# Mutating a nanobody against a Christensenella HTH protein

The target was an HTH cro/C1-type domain-containing protein from Christensenella.

Target sequence: MVMKKFKLLRLKMYDQDITQEDIAQHIANVLNNTCSISHISDLFNGRSSWRMDEAYAVLDLLKVPHSELHKYFPKDGERSCFVQI

Starting nanobody, numbered sequentially along the chain: DVQLVESGGGSVQAGGSLRLSCAASGKTSSIRRMGWFRQAPGKEREGVAAGATSSDTTYYADSVKGRFTVSLDNAENTVYLQMNSLKPEDTALYYCAASTLPRRDGLRPHIYLYWGQGTQVTVSS

All structures and binding effects described here were computed, and none has been tested at the bench.

## Mutant 1

With the nanobody's CDR3 mutated from threonine 100 to valine, it was predicted to associate far less readily than the starting design. Thr100 had packed against and hydrogen-bonded to the target's His26, while its backbone bonded to the target's Asn29. The mutant could not be placed reliably. Valine has nearly the same shape but no hydroxyl, so the bond to His26 probably mattered.

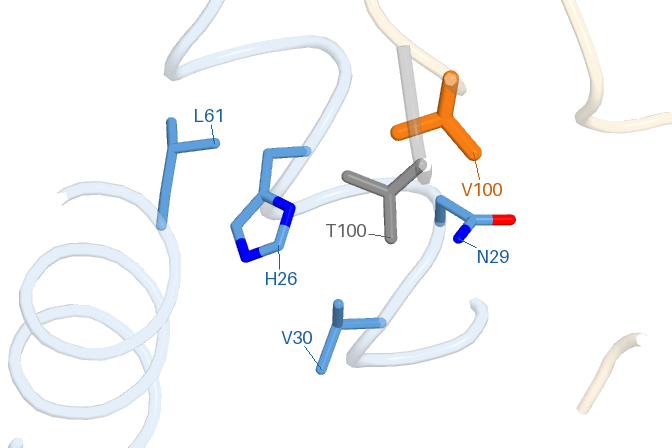
Threonine 100 to valine beside the target's His26 and Asn29, with the old side chain gray, the new one orange and target residues blue. These views use one predicted model apiece and draw its polar contacts as dashes; the text follows the consensus of the predictions, so the two can differ.

## Mutant 2

Checked in silico, leucine 101 to asparagine looked like a severe downgrade. This CDR3 leucine had rested against the target's Asp22, His26 and Leu61, all on helices. No dependable pose emerged, perhaps because a polar amide is costly to bury where a hydrocarbon had fitted.

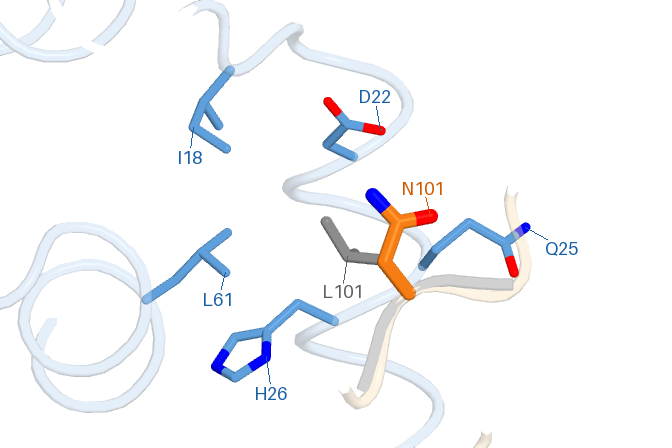
Leucine 101 to asparagine, overlaid on the earlier pose near the target's Asp22, His26 and Leu61.

## Mutant 3

Much weaker binding was computed for arginine 108 to tyrosine, also in CDR3. The arginine had formed a salt bridge with Asp17 in a target loop. A neutral ring cannot replace that charge pairing, which may be why the binding mode became uncertain.

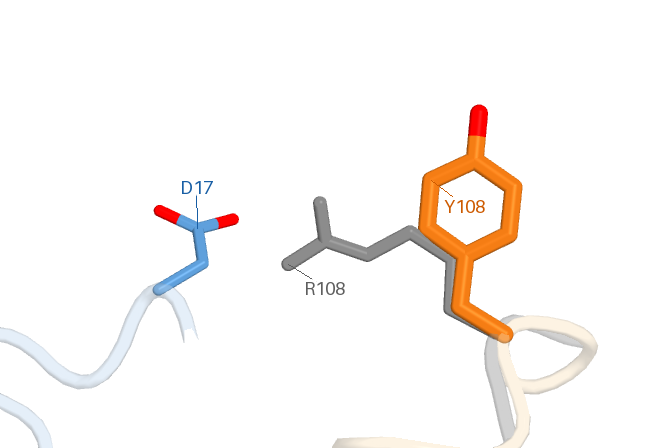
Arginine 108 to tyrosine, overlaid on the earlier pose near the target's Asp17.

## Mutant 4

With serine 30 to isoleucine, arginine 32 to leucine and leucine 113 to asparagine, predicted binding deteriorated sharply. In CDR1, Ser30 had touched the target's Val30, and Arg32 had hydrogen-bonded to its Asn29. In CDR3, Leu113 had lain against the target's Asp60, Leu61 and Lys63. Without a reliable complex, the three effects could not be separated.

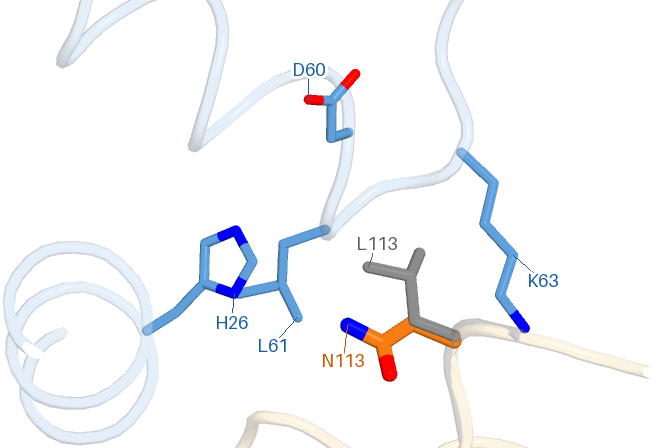
Leucine 113 to asparagine, overlaid on the earlier pose near the target's Asp60, Leu61 and Lys63.

## Mutant 5

Arginine 32 to tyrosine gave a nanobody expected to associate far less readily than the current lead, still the starting design. Arg32 had both packed against and hydrogen-bonded to the target's Asn29. A rigid ring may have been unable to follow the same path, though its placement was too uncertain to tell.

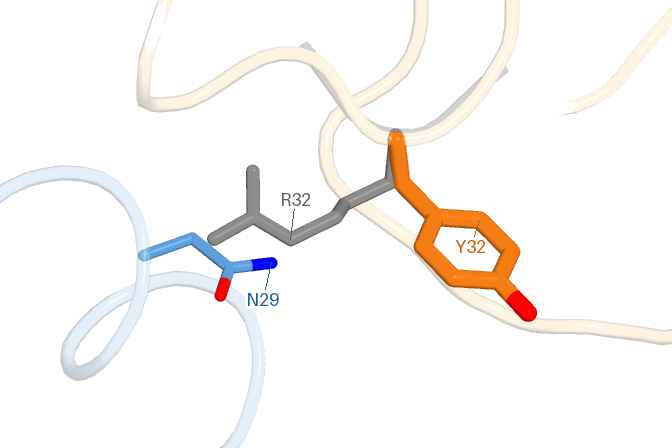
Arginine 32 to tyrosine beside the target's Asn29.

## Mutant 6

In silico, the CDR3 combination of arginine 103 to lysine, arginine 104 to asparagine and histidine 110 to asparagine looked like an upgrade, and it became the current lead. Lys103 kept the salt bridge to the target's Asp22 and the hydrogen bond to its Asp17 backbone, but gave up the salt bridge to Asp17. Position 104 made no lasting contact before or after.

His110 had only grazed the target, whereas Asn110 hydrogen-bonded to the target's Gln16 backbone and, through its own backbone, to the target's Lys63. Those bonds were a plausible source of the gain, although no mutant isolated them.

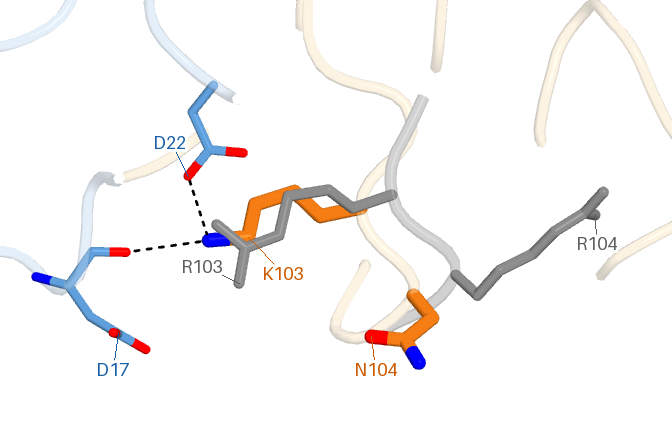
Arginine 103 to lysine and arginine 104 to asparagine, with the target's Asp17 and Asp22.

## Mutant 7

The calculation for serine 29 to glutamine, arginine 108 to asparagine and asparagine 110 to leucine gave much weaker binding. In the current lead, Ser29 of CDR1 hydrogen-bonded to the target's Asn32, while Arg108 and Asn110 both bonded to its Gln16 backbone. Disturbing these polar contacts together may explain why no convincing pose remained.

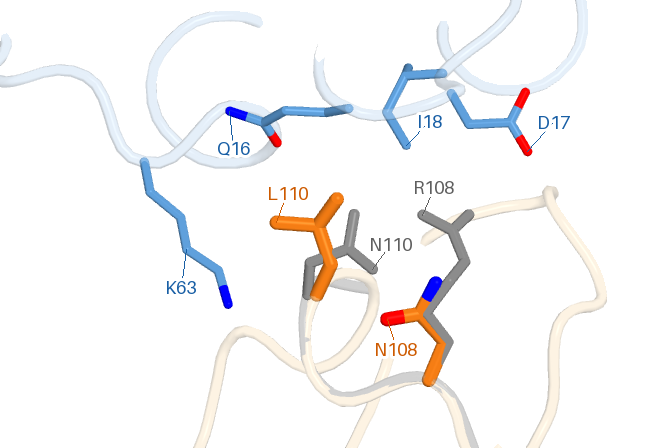
Asparagine 110 to leucine and arginine 108 to asparagine, overlaid on the earlier pose near the target's Gln16, Asp17 and Lys63.

## Mutant 8

For leucine 101 to serine, asparagine 110 to aspartate and leucine 113 to asparagine, the takeaway was a steep fall in predicted binding. Both leucines had packed against the target's Leu61, and both became polar. Aspartate also lacks the amide that can donate a hydrogen bond to the target's Gln16 backbone. Any of these could have left the complex poorly defined.

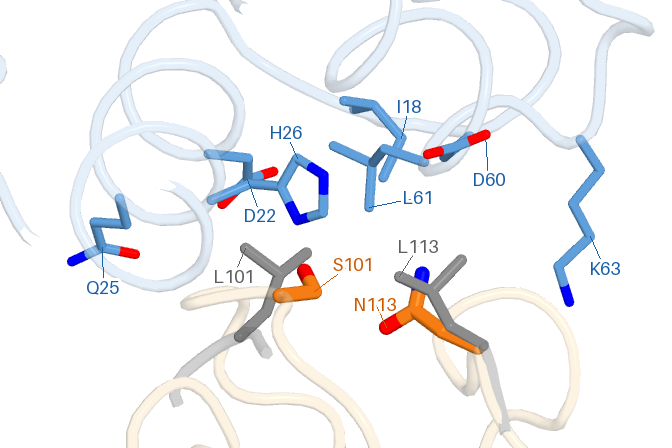
Leucine 101 to serine and leucine 113 to asparagine, overlaid on the earlier pose near the target's His26 and Leu61.

## Mutant 9

A nanobody carrying lysine 27 to serine, lysine 103 to serine and isoleucine 111 to valine was predicted to associate far less readily than the current lead. Lys27 in CDR1 had only brushed the target's Val30, and Ile111 in CDR3 had no steady partner. Suspicion therefore fell on losing the salt bridge from Lys103 to the target's Asp22, but there was no trustworthy pose to check.

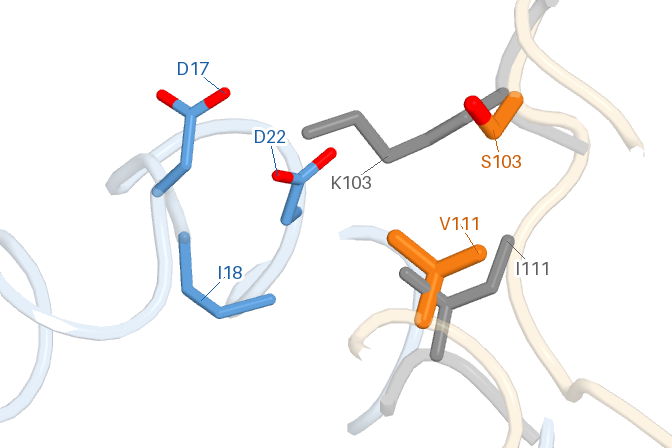
Lysine 103 to serine and isoleucine 111 to valine, with the target's Asp17, Ile18 and Asp22.

## Mutant 10

Modelled together, serine 30 to tyrosine, proline 102 to serine and lysine 103 to asparagine looked like a downgrade. Tyr30 still lay against the target's Val30 and added a backbone hydrogen bond to its Asn29. In CDR3, Ser102 traded proline's packing against the target's Gln25 for a backbone hydrogen bond.

Asn103 lost the target's Asp17 and Asp22 and scarcely reached Gln25. The nanobody's Asn104 picked up a hydrogen bond to Asp22, and its Leu101 gained packing against Gln25, but these neutral contacts apparently did not make up for the salt bridge.

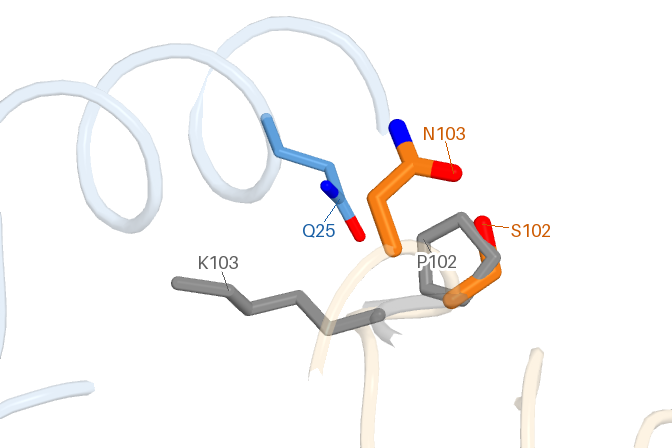
Lysine 103 to asparagine and proline 102 to serine near the target's Gln25, with the earlier binder overlaid on the new pose.

## Mutant 11

Serine 30 to lysine was computed to bind much more weakly. The small serine had sat against the target's Val30. A long, charged side chain may have suited that nonpolar neighbor poorly, although the model offered no firm arrangement.

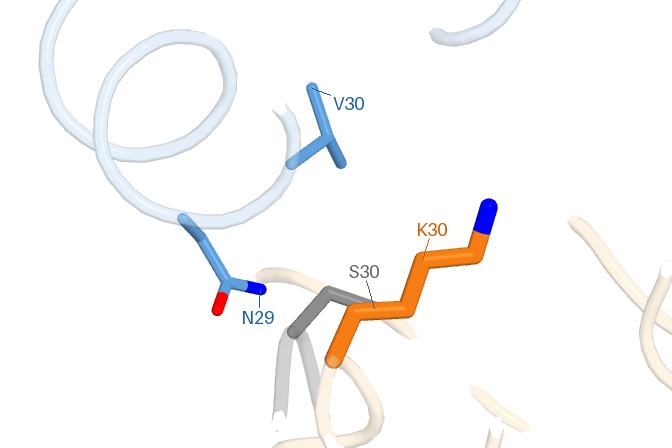
Serine 30 to lysine beside the target's Asn29 and Val30.

## Mutant 12

With leucine 101 to arginine, predicted binding deteriorated badly. The target's Asp22 was a potential charge partner, yet no reliable pose appeared. As with asparagine, the likely problem was a polar group where leucine had packed against the target's His26 and Leu61.

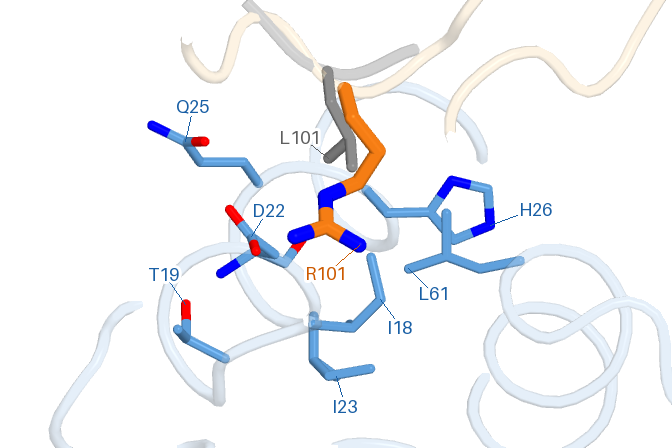
Leucine 101 to arginine, overlaid on the earlier pose near the target's Asp22, His26 and Leu61.

## Mutant 13

The leucine 113 to isoleucine mutant was predicted to associate more readily than the current lead, and replaced it. By this stage Leu113 packed only against the target's Leu61, whereas isoleucine reached its Lys63 too. Moving the branch point probably improved the fit while keeping the site hydrophobic. Elsewhere, the nanobody's Arg108 lost its hydrogen bond to the target's Gln16 backbone and was salt-bridged to the neighboring Asp17.

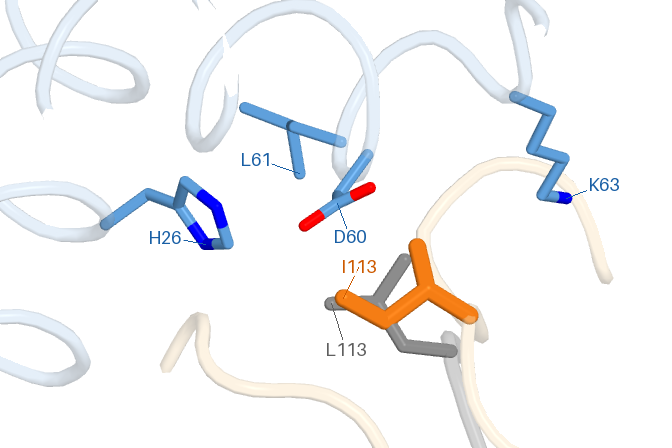
Leucine 113 to isoleucine beside the target's Asp60, Leu61 and Lys63.

## Mutant 14

Checked computationally, lysine 27 to tryptophan looked like a major downgrade. Lysine had made only glancing contact with the target's Val30, while tryptophan hydrogen-bonded to that residue's backbone and packed against both it and the target's Asn32. These added contacts did not explain the loss.

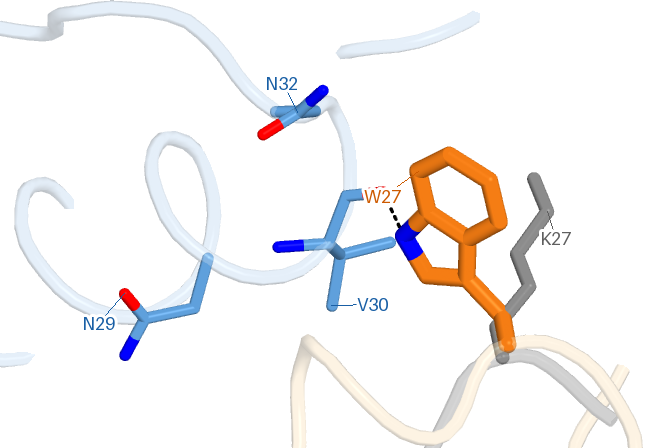
Lysine 27 to tryptophan beside the target's Val30 and Asn32.

## Mutant 15

Far weaker binding was computed for isoleucine 113 to phenylalanine. Isoleucine had fitted against the target's Leu61 and Lys63, but the mutant could not be positioned with confidence. Hydrophobicity alone seemed insufficient, and the flat ring was probably too bulky.

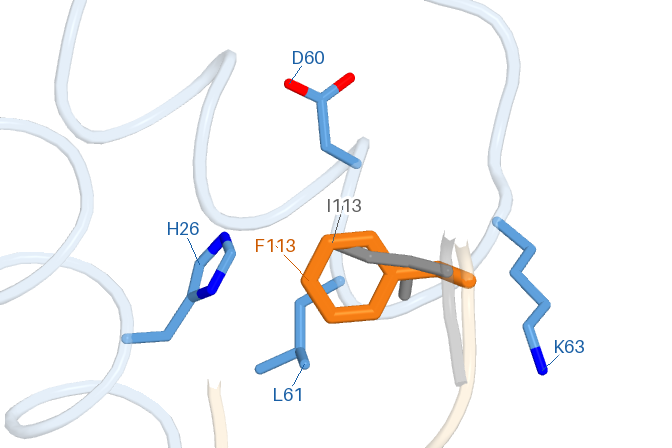
Isoleucine 113 to phenylalanine beside the target's Leu61 and Lys63.

## Mutant 16

For isoleucine 113 to tyrosine, the upshot was a large drop in predicted binding. No well-defined contacts replaced the packing against the target's Leu61 and Lys63. Together with phenylalanine, this suggested a site shaped for a compact aliphatic side chain.

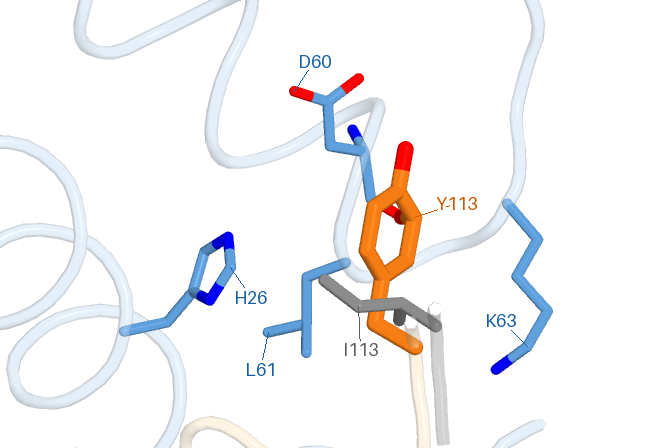
Isoleucine 113 to tyrosine beside the target's Leu61 and Lys63.

## Mutant 17

Combining leucine 101 to tyrosine, arginine 108 to threonine and proline 109 to glutamate gave a nanobody expected to associate far less readily than the current lead. These CDR3 mutations put a ring in leucine's packing site, removed the charge paired with the target's Asp17, and replaced a proline whose backbone bonded to its Lys63. The pose was unresolved, and no single mutation could be blamed.

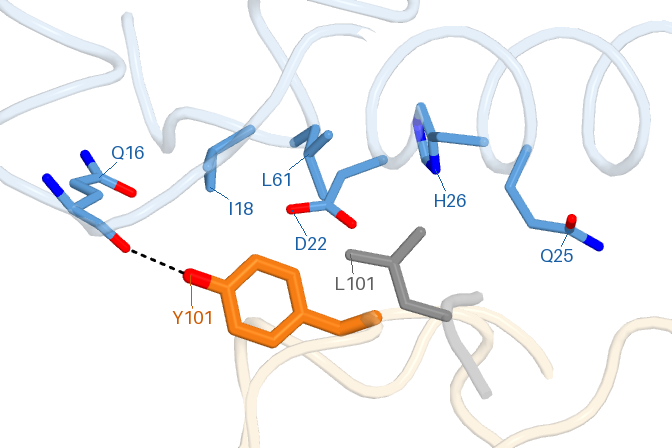
Leucine 101 to tyrosine beside the target's Asp22, His26 and Leu61.

## Mutant 18

In silico, lysine 27 to arginine, leucine 101 to methionine and arginine 108 to threonine amounted to a severe downgrade. The first two were chemically conservative, while the third removed the salt bridge to the target's Asp17. That loss was a reasonable suspect, but with no credible pose, poorer packing by methionine could not be excluded.

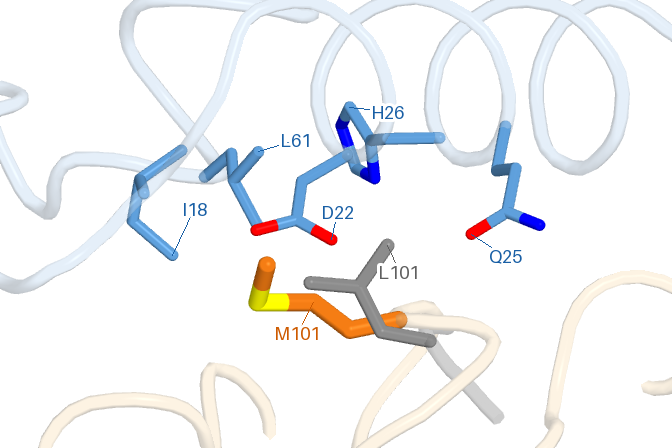
Leucine 101 to methionine, overlaid on the earlier pose near the target's Asp22, His26 and Leu61.

## Mutant 19

With proline 102 to threonine, asparagine 104 to arginine and proline 109 to glutamate, predicted binding improved, and all three were kept. Thr102 preserved proline's packing against the target's Gln25 and added backbone and side-chain hydrogen bonds to it. Arg104, the starting residue restored, had no steady contact. Glu109 lost the backbone bond to the target's Lys63 and only skimmed it.

The nanobody's Leu101 also gained packing against Gln25, while its Thr100 lost contact with the target's Val30. Closer engagement of Gln25 was the likeliest benefit, since threonine offers a hydroxyl and a backbone NH that proline lacks, but that mutation was never tried alone.

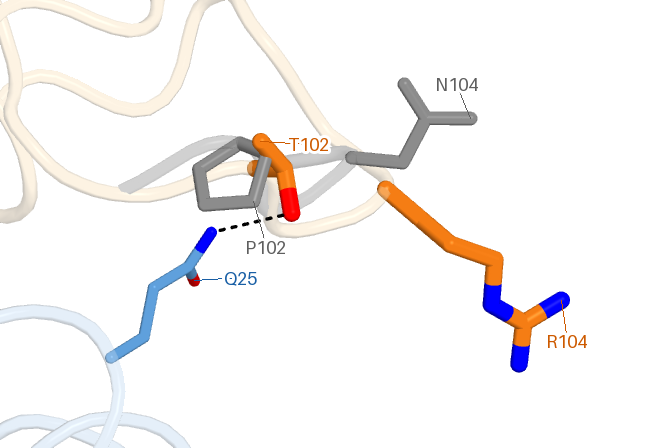
Proline 102 to threonine and asparagine 104 to arginine, with the target's Gln25.

## The final design

Mutant 19 was the best design overall, predicted to bind far better than the start, with moderate confidence in its modelled interface. It carried Lys103 and Asn110 from mutant 6, Ile113 from mutant 13, and Thr102 and Glu109 from mutant 19.

Final sequence: DVQLVESGGGSVQAGGSLRLSCAASGKTSSIRRMGWFRQAPGKEREGVAAGATSSDTTYYADSVKGRFTVSLDNAENTVYLQMNSLKPEDTALYYCAASTLTKRDGLRENIYIYWGQGTQVTVSS

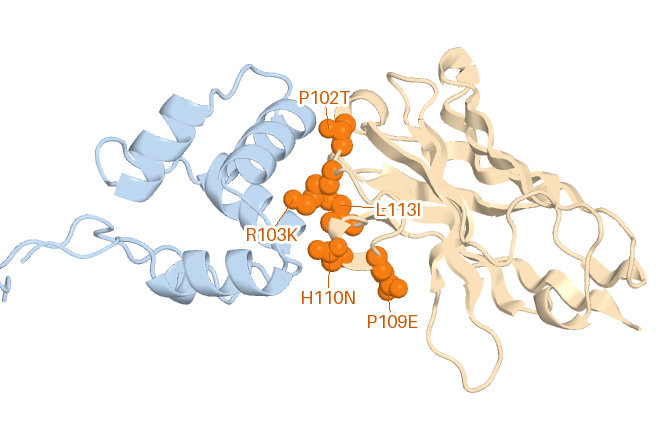
The final complex, with the target pale blue, the nanobody pale orange and side chains that differ from the start as orange spheres.

## What this target wants from a binder

The predictions favored an interface carried mainly by CDR3, with branched aliphatic side chains, leucine at 101 and isoleucine at 113, against the target's Leu61. Around them they favored positive charges at 103 and 108, facing the target's Asp22 and Asp17, and small hydrogen-bonding residues: Thr100 for the target's His26, Thr102 for its Gln25 and Asn110 for its Gln16 backbone. The backbones of the nanobody's Asn110 and Tyr112 held the target's Lys63. In CDR1, a small Ser30 and a flexible Arg32 suited the target's Val30 and Asn29.

On the nanobody, the predictions disfavored polar or charged residues at 101, aromatic rings at 27, 32 or 113, lysine at 30, and loss of the hydroxyl at 100. Every mutant that removed the charge at 103 or 108 was also predicted to bind less well, though at 103 other mutations always came with it.